# Nanobody design against a MoaD/ThiS family protein from Desulfofustis sp.

Target sequence: MNVDVTLFPPLRENRFSKSAVTLADSATVQSLLDKLMIDREQVESIYVNGREASFDQRLHAGDRITFLPFIGGG

Starting nanobody, numbered sequentially along the chain: QVQLQESGGGLVQAGGSLRLSCTYSGQKSSIIALGWFRQAPGKERETVATINWQKGRPQYADAVKGRFTISRDNAKDTVYLEMNSLKPEDTAVYYCASLFWYENGDAEENWGQGTQVTVSS

This is the structural model for those sequences.
């Protein structure tokens, strides 16, 4: 299935600003992060179709996903 | 869609303060996050501060923690960056940027044109 992903700095560096991403039919938000090589520790908030979501949320074809990153070195 | 305009830049002496403003217009209820970024000559653009729109949670780069404060005033459709204890190293063009979505759930980022901040020693 395909989902549409929008990335904000710094997550988009060496990746993309907006792209379709192909996932398995049973994929979750965590599955998407794994495919994009994004550590979950970099992610402050997850939005699916404009609503906050969890890492375990299942994704469906045509879903629109974006992430707010943590900033600062901790 | 959301439109952004920065203001408040200028020349200030080290140790001084400045307040930047970012006025946003358009579909304001669609904002996911709004932030301040800066670019000094010969350097890459870096994140300075962001605010999570739904939770109101601010975040700061380590270089500005304790000196800068991001805040929002919904009555004026404005996000501020209060910059205190300014250093020459803070000299840069400061950009406001937002992440927002359309009703179909598609997300987009928009950037302002930038405002110059110059901190003299």
């Amino acid at each position: 299935m395909n989902v549409d992903v929008t990335l904000f700095p710094p997550l988009r560096e060496n990746r993309f600003s907006k792209s379709a991403v192909t996932l398995a039919d049973s994929a979750t938000v965590q599955s998407l992060l794994d495919k994009l090589m994004i550590d979950r520790e970099q992610v402050e908030s997850i939005y699916v179709n404009g609503r906050e979501a969890s890492f375990d949320q299942r994704l469906h074809a045509g879903d629109r996903i974006t992430f707010l990153p943590f900033i600062g070195g901790g | 869609q959301v439109q952004l305009q920065e203001s408040g830049g200028g020349l200030v002496q080290a140790g001084g303060s400045l307040r930047l403003s970012c006025t946003y217009s358009g579909q304001k209820s669609s904002i996911i996050a709004l932030g301040w970024f800066r670019q000094a000559p010969g350097k890459e653009r870096e994140t300075v501060a962001t605010i999570n729109w739904q939770k109101g949670r601010p975040q700061y780069a380590d270089a500005v923690k304790g000196r800068f404060t991001i805040s929002r005033d919904n009555a004026k459709d404005t996000v501020y960056l209060e910059m205190n204890s300014l250093k020459p190293e803070d000299t840069a063009v400061y950009y406001c940027a937002s992440l927002f979505w359309y009703e179909n759930g598609d997300a987009e980022e928009n950037w302002g044109q930038g405002t110059q901040v110059t901190v003299s020693s």

All structures and outcomes here are computed predictions, not measurements, and real binding may differ.

## Trial 1: Glu109Asp

Glu109Asp is predicted to strengthen binding, and the variant becomes the parent. This CDR3 residue still lies against target Phe8 and forms a salt bridge with target Arg12, while binder Gln59 gains a hydrogen bond to target Glu44. The shorter acid may hold the same partners with less flexibility.

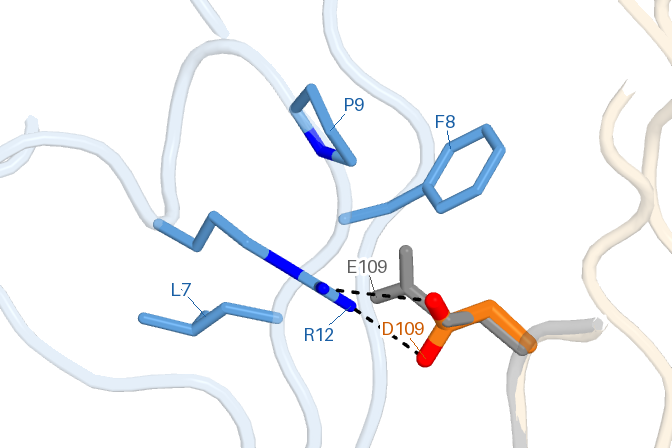
Glu109Asp, with the old side chain in gray, the new in orange, and target residues including Phe8 and Arg12 in blue. The close-ups each come from a single predicted structure, whose polar contacts are dashed; only those that persist from model to model count as bonds in the text.

## Trial 2: Ile32Leu + Asn52Arg

Ile32Leu + Asn52Arg underperforms in silico and is dropped. In CDR1, Leu32 keeps the contact with target Tyr47. In CDR2, Arg52 trades asparagine's hydrogen bond to target Glu44 for bonds to Ser45 and Tyr47 and a salt bridge with Glu52. Binder Asp106 switches its salt bridge from target Lys18 to Arg64, so fitting the long arginine may disturb distant contacts.

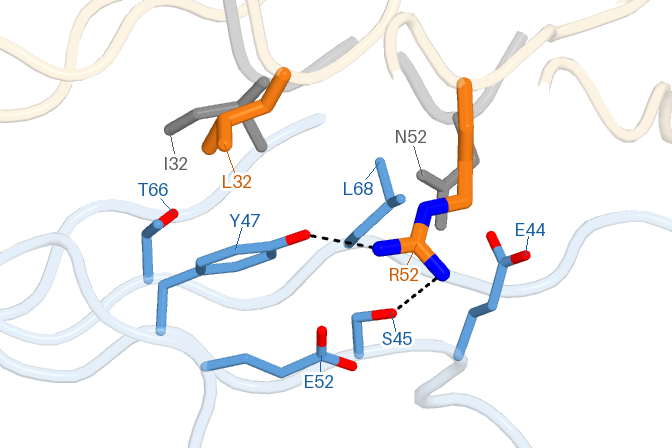
Ile32Leu + Asn52Arg near target Glu44, Ser45, Tyr47 and Glu52.

## Trial 3: Leu99Tyr + Asn104Trp

The Leu99Tyr + Asn104Trp variant is predicted to bind more weakly, so the parent stays. Tyr99 reaches target Leu68 as well as Phe8, but Trp104 gives up asparagine's packing and backbone hydrogen bond with target Arg64. The nanobody shifts, and its Phe37 leaves target Phe8 and Pro9, suggesting that the two larger CDR3 side chains fit poorly together.

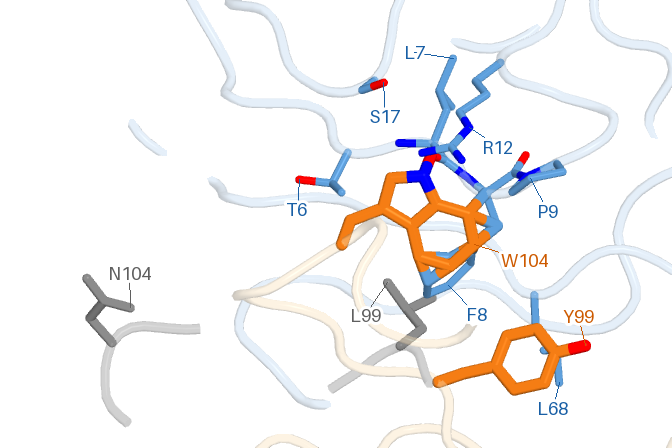
Leu99Tyr + Asn104Trp with target Phe8, Pro9 and Leu68.

## Trial 4: Gln54Arg

Gln54Arg leaves predicted binding essentially unchanged and is not kept. The CDR2 glutamine only grazes target Tyr47, whereas arginine forms a salt bridge with target Glu52. That acid already pairs with binder Lys55, which may leave little for a second positive charge to add.

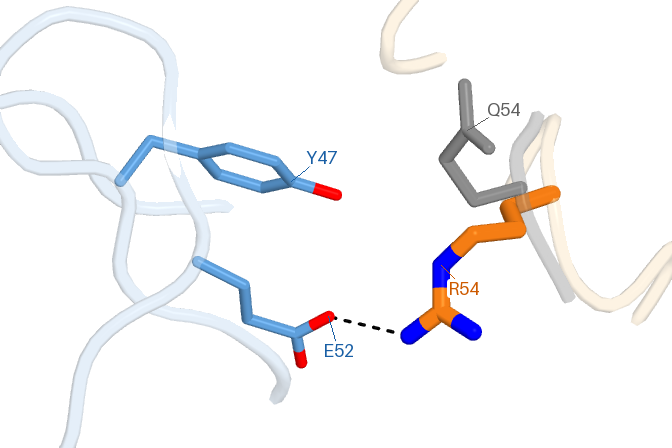
Gln54Arg beside target Tyr47 and Glu52.

## Trial 5: Ile32Leu + Leu34Ile + Asn104Asp

Ile32Leu + Leu34Ile + Asn104Asp outperforms the parent in silico, and all three mutations carry forward. Leu32 extends its hydrophobic contact from target Tyr47 to Leu68, while position 34 stays off the interface. Asp104 keeps asparagine's contacts with target Arg64 and adds a salt bridge. Either gain could contribute, but this trial cannot separate them.

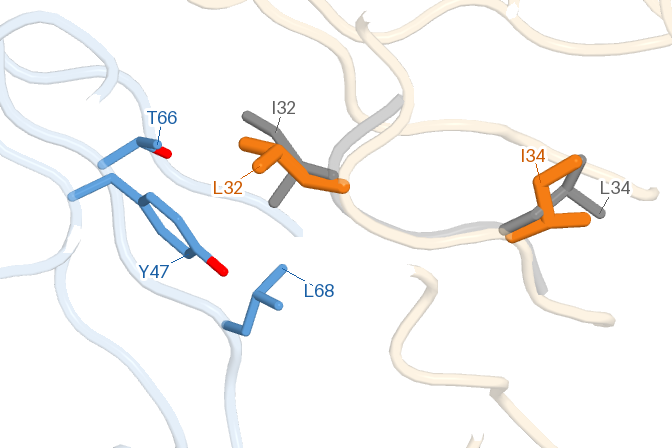
Ile32Leu + Leu34Ile with target Tyr47, Thr66 and Leu68.

## Trial 6: Leu99Ala + Phe100Tyr

Leu99Ala + Phe100Tyr performs about like the parent in silico and is set aside. Even alanine reaches target Phe8, and neither ring at binder position 100 makes a lasting contact. Binder Trp101 regains contact with target Tyr47, perhaps offsetting losses such as the packing of binder Phe37 against Phe8.

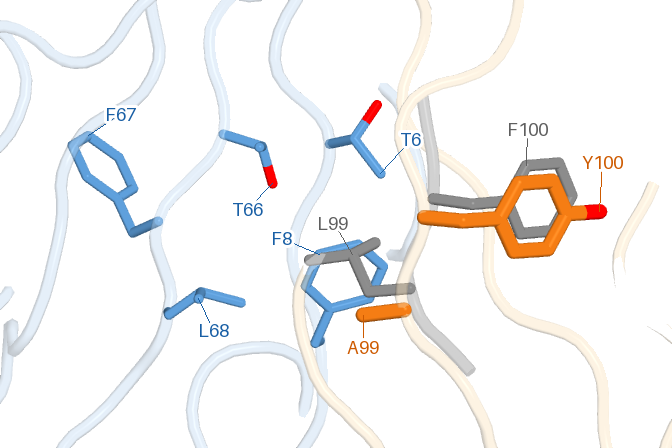
Leu99Ala + Phe100Tyr with target Phe8, Thr66 and Leu68.

## Trial 7: Leu32Phe + Asp106Gly + Asp109Phe

Leu32Phe + Asp106Gly + Asp109Phe is predicted to weaken binding greatly and is discarded. Replacing the two CDR3 acids removes their salt bridges with target Lys18 and Arg12. Phe32 keeps target Tyr47 but exchanges Leu68 for Thr66, and the nanobody repositions. Lost charge pairing is a plausible cause, though the added bulk may also matter.

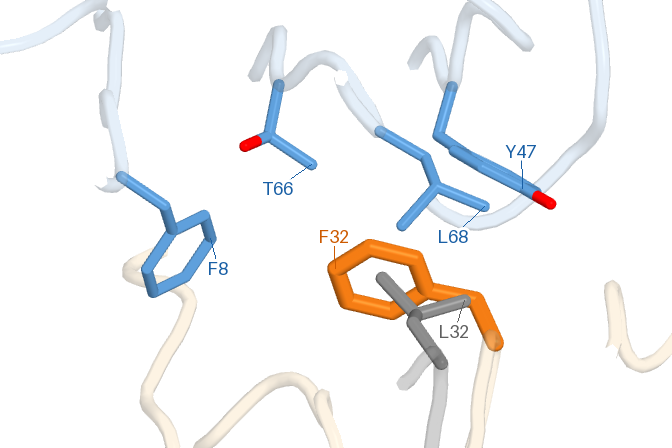
Leu32Phe among target Tyr47, Thr66 and Leu68.

## Trial 8: Asp104Arg

Asp104Arg makes little difference to predicted binding, and aspartate stays. Arginine loses the salt bridge and backbone hydrogen bond with target Arg64, while binder Trp101 picks up target Tyr47 and Thr66. Tolerance of a charge reversal suggests that this bridge is dispensable, or that the new packing compensates.

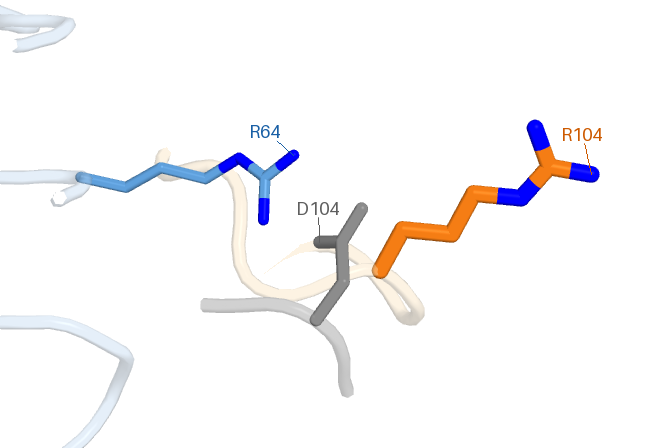
Asp104Arg beside target Arg64.

## Trial 9: Lys55Tyr + Asp109Tyr

With Lys55Tyr + Asp109Tyr, the nanobody is predicted to bind more weakly, and neither mutation is kept. Tyr55 rests against target Glu52 and Tyr109 against target Phe8, but the salt bridges to Glu52 and Arg12 disappear and the binding orientation changes. Aromatic contact seems a poor substitute for these charge pairs.

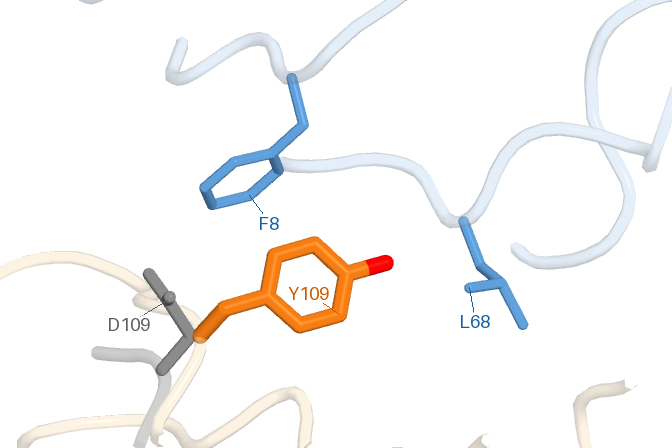
Asp109Tyr with target Phe8 and Leu68, the old binder overlaid on the new pose.

## Trial 10: Leu99Phe + Glu108Asp

The Leu99Phe + Glu108Asp variant is predicted to bind more tightly and becomes the parent. Where leucine meets only target Phe8, Phe99 also covers Pro9, although binder Phe37 loses its Phe8 contact. Position 108 only skims the target with either acid. Aromatic rings pack well against phenylalanine and proline, making Phe99 a plausible contributor, but it is not tested alone.

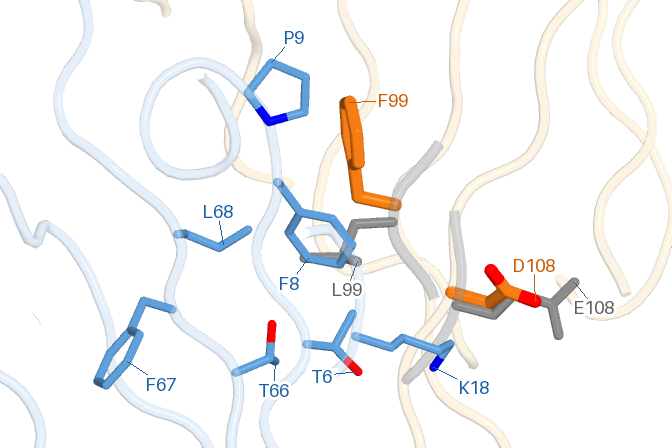
Leu99Phe + Glu108Asp near target Thr6, Phe8, Pro9 and Lys18.

## Trial 11: Gln59Trp + Asp104Tyr

Gln59Trp + Asp104Tyr underperforms severely in silico and is rejected. The complex cannot be modelled reliably, so its contacts are unknown. In the parent, Gln59 of CDR2 hydrogen-bonds to target Glu44 and the backbone of Pro69 and Ile71, while Asp104 pairs with target Arg64. Tryptophan probably cannot reproduce the network of an amide that both donates and accepts hydrogen bonds.

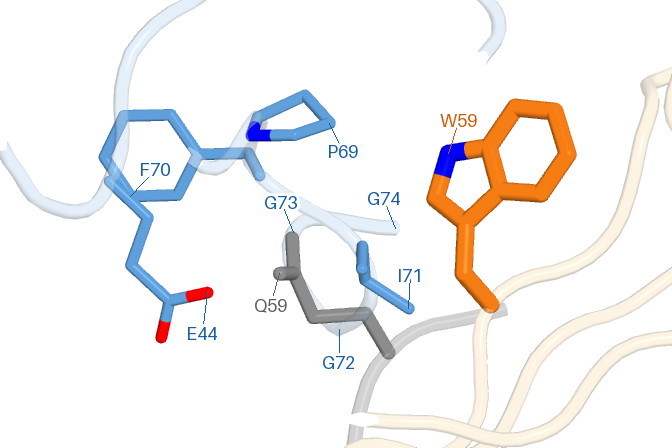
Gln59Trp with target Glu44, Pro69, Phe70 and Ile71.

## Trial 12: Asn52Thr + Phe99Tyr + Asp104Tyr

Asn52Thr + Phe99Tyr + Asp104Tyr is predicted to weaken binding sharply, leaving the parent in place. Thr52 loses the hydrogen bond to target Glu44, as does binder Gln59, and Tyr104 scarcely reaches target Arg64. Tyr99 gains a hydrogen bond to the backbone of target Pro9, apparently too little to cover the losses.

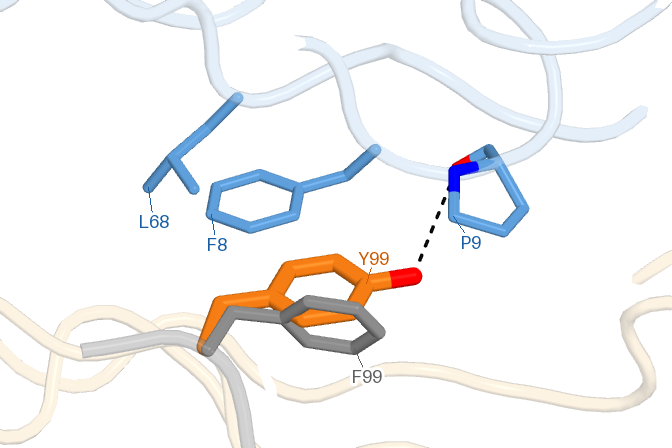
Phe99Tyr beside target Phe8, Pro9 and Leu68.

## Trial 13: Ala33Leu + Arg57Pro + Phe99Ile

The Ala33Leu + Arg57Pro + Phe99Ile variant is predicted to bind far more weakly and is dropped. Leu33 loses alanine's contact with target Leu68, Ile99 trades target Pro9 for Leu68, and Pro57 removes a salt bridge with target Glu44. Proline may also distort CDR2, since nearby Gln59 loses its bond to the backbone of target Pro69.

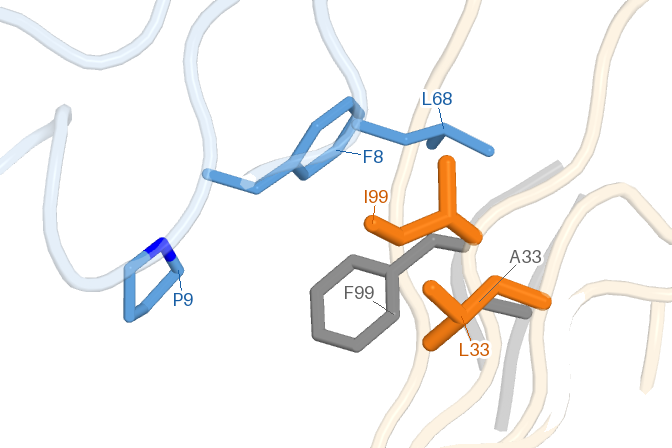
Ala33Leu + Phe99Ile with target Phe8, Pro9 and Leu68.

## Trial 14: Gln59Val + Asp108Trp

Gln59Val + Asp108Trp underperforms by a wide margin in silico and is not kept. Valine preserves packing against target Phe70 and Ile71 but cannot make glutamine's side-chain hydrogen bonds. Trp108 settles against target Lys18, while neighbouring binder Ala107 loses a backbone bond to target Thr6. Hydrophobic contact alone seems insufficient at position 59, though the tryptophan may share the blame.

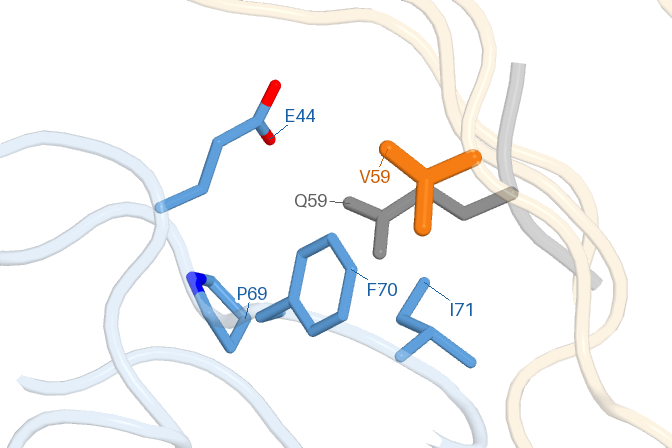
Gln59Val near target Glu44, Pro69, Phe70 and Ile71.

## Trial 15: Arg57Thr + Trp101His

Arg57Thr + Trp101His is predicted to strengthen binding, and both mutations join the parent. Thr57 gives up the salt bridge with target Glu44, which still has binder Asn52 and Gln59 as partners. His101 keeps tryptophan's contact with target Gly50 and adds a hydrogen bond to its backbone. A smaller polar ring may suit that accessible backbone, but neither mutation is isolated.

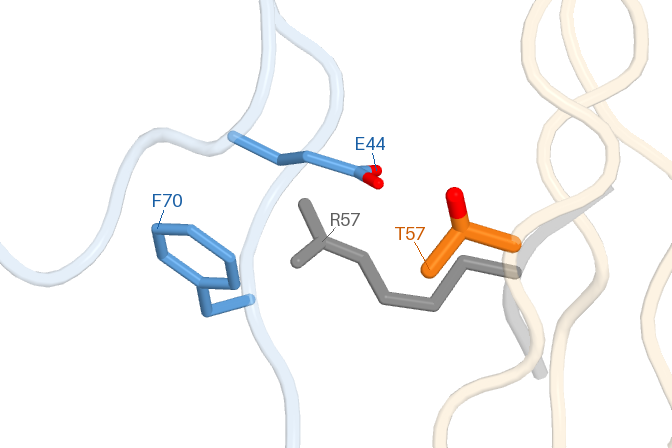
Arg57Thr beside target Glu44 and Phe70.

## Trial 16: Phe99Gly + Ala107Gly

Phe99Gly + Ala107Gly is predicted to weaken binding substantially and is discarded. Position 99 loses most of its contact with target Phe8 and Pro9. Position 107 loses its packing against target Thr6 and Thr66 and its backbone bond to Lys18. The nanobody shifts, probably because the glycines both remove packing surface and loosen CDR3.

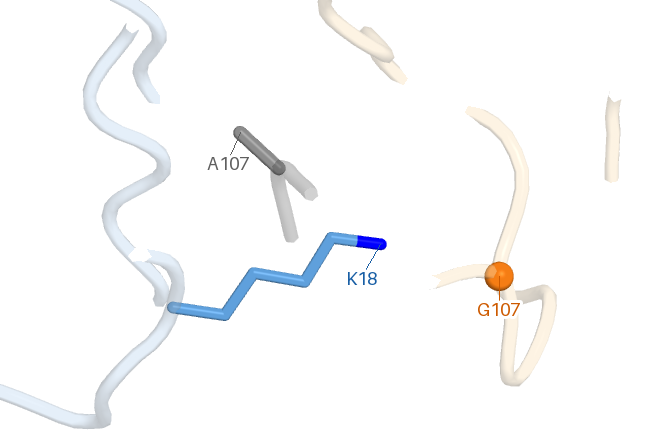
Ala107Gly near target Lys18, the old binder overlaid on the new pose.

## Trial 17: Leu32Ala + Asp109Asn

With Leu32Ala + Asp109Asn, the nanobody is predicted to bind much more weakly, so the parent stands. Ala32 touches target Phe8 in place of Tyr47 and Leu68, and binder Ala33 also leaves Leu68. Asn109 resembles aspartate in shape but lacks its charge, and loses both the Phe8 contact and the salt bridge with target Arg12. Either mutation could account for the drop.

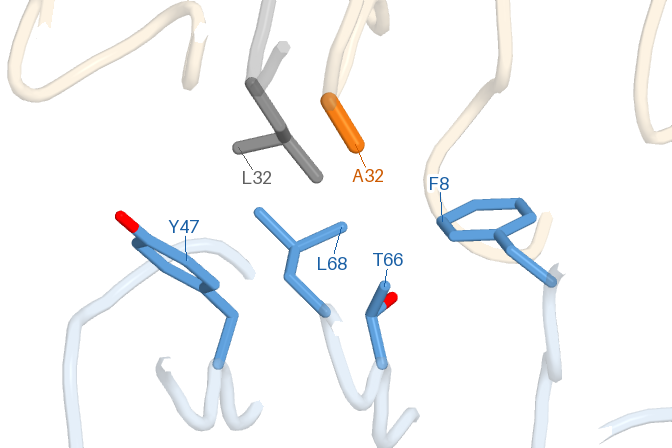
Leu32Ala among target Phe8, Tyr47 and Leu68.

## Trial 18: Ala33Tyr + Asn52Val + Lys55Asn

Ala33Tyr + Asn52Val + Lys55Asn greatly underperforms in silico and is rejected. Tyr33 reaches beyond target Leu68 to Phe8, Pro9 and Pro69. However, Val52 loses the hydrogen bond to target Glu44, and Asn55 the salt bridge with target Glu52. The extra packing apparently fails to replace these polar CDR2 contacts.

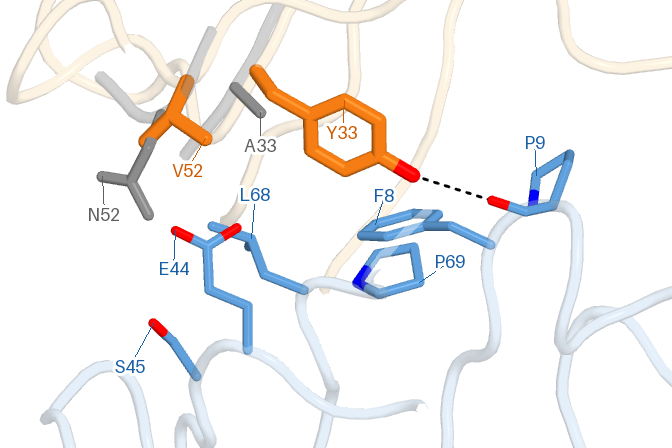
Ala33Tyr + Asn52Val with target Phe8, Pro9, Glu44 and Leu68.

## Trial 19: Gln54Arg + Ala107Gly + Asp108Ser

Gln54Arg + Ala107Gly + Asp108Ser is predicted to weaken binding markedly and is not kept. Positions 54 and 108 remain marginal contacts, but Gly107 again loses the packing against target Thr6 and Thr66 and the backbone bond to Lys18. Binder Asp106 also loses its Lys18 salt bridge. Gln54Arg alone is neutral in an earlier parent, which points toward the CDR3 mutations.

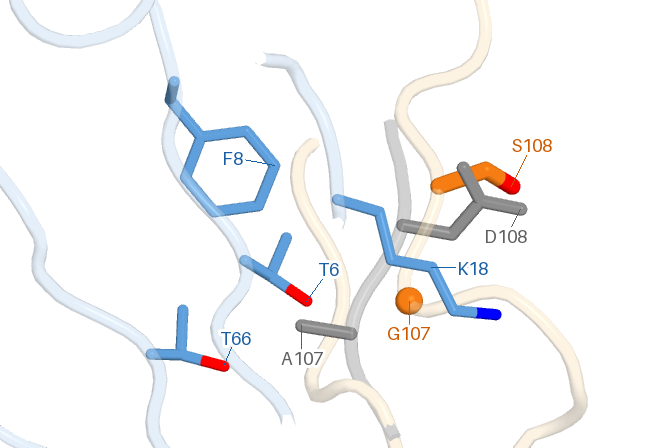
Ala107Gly + Asp108Ser near target Thr6, Phe8, Lys18 and Thr66.

## The final design

The best design comes from trial 15 and is predicted to bind far more tightly than the starting nanobody. It carries Ile32Leu + Leu34Ile + Arg57Thr + Leu99Phe + Trp101His + Asn104Asp + Glu108Asp + Glu109Asp.

Final sequence: QVQLQESGGGLVQAGGSLRLSCTYSGQKSSILAIGWFRQAPGKERETVATINWQKGTPQYADAVKGRFTISRDNAKDTVYLEMNSLKPEDTAVYYCASFFHYEDGDADDNWGQGTQVTVSS

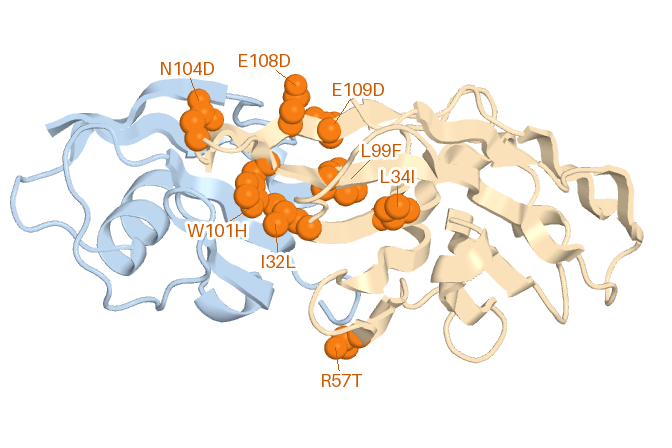
The final complex, with the target in pale blue, the binder in pale orange and side chains that differ from the start as orange spheres.

## What the predictions favor

Most mutations are tested in groups, so these preferences are inferences. On the target's hydrophobic surface, the predictions favor binder Leu32 against Tyr47 and Leu68, a small Ala33 beside it, and Phe99 over Phe8 and Pro9. Binder Ala107 supplies a methyl group against target Thr6 and Thr66, and His101 a polar ring at target Gly50.

In CDR2, they favor amides at positions 52 and 59 for target Glu44, with Gln59 also bonding to the backbone of target Pro69 and Ile71. The favored charges are binder Lys55 opposite target Glu52, a short acid at 109 opposite target Arg12 and, less certainly, Asp106 opposite target Lys18. Salt bridges from binder positions 54, 57 and 104 appear optional.

The predictions disfavor combinations that put glycine at CDR3 contacts, enlarge Ala33, remove the charge at 55 or 109, or replace Asn52 or Gln59, even when new contacts form elsewhere.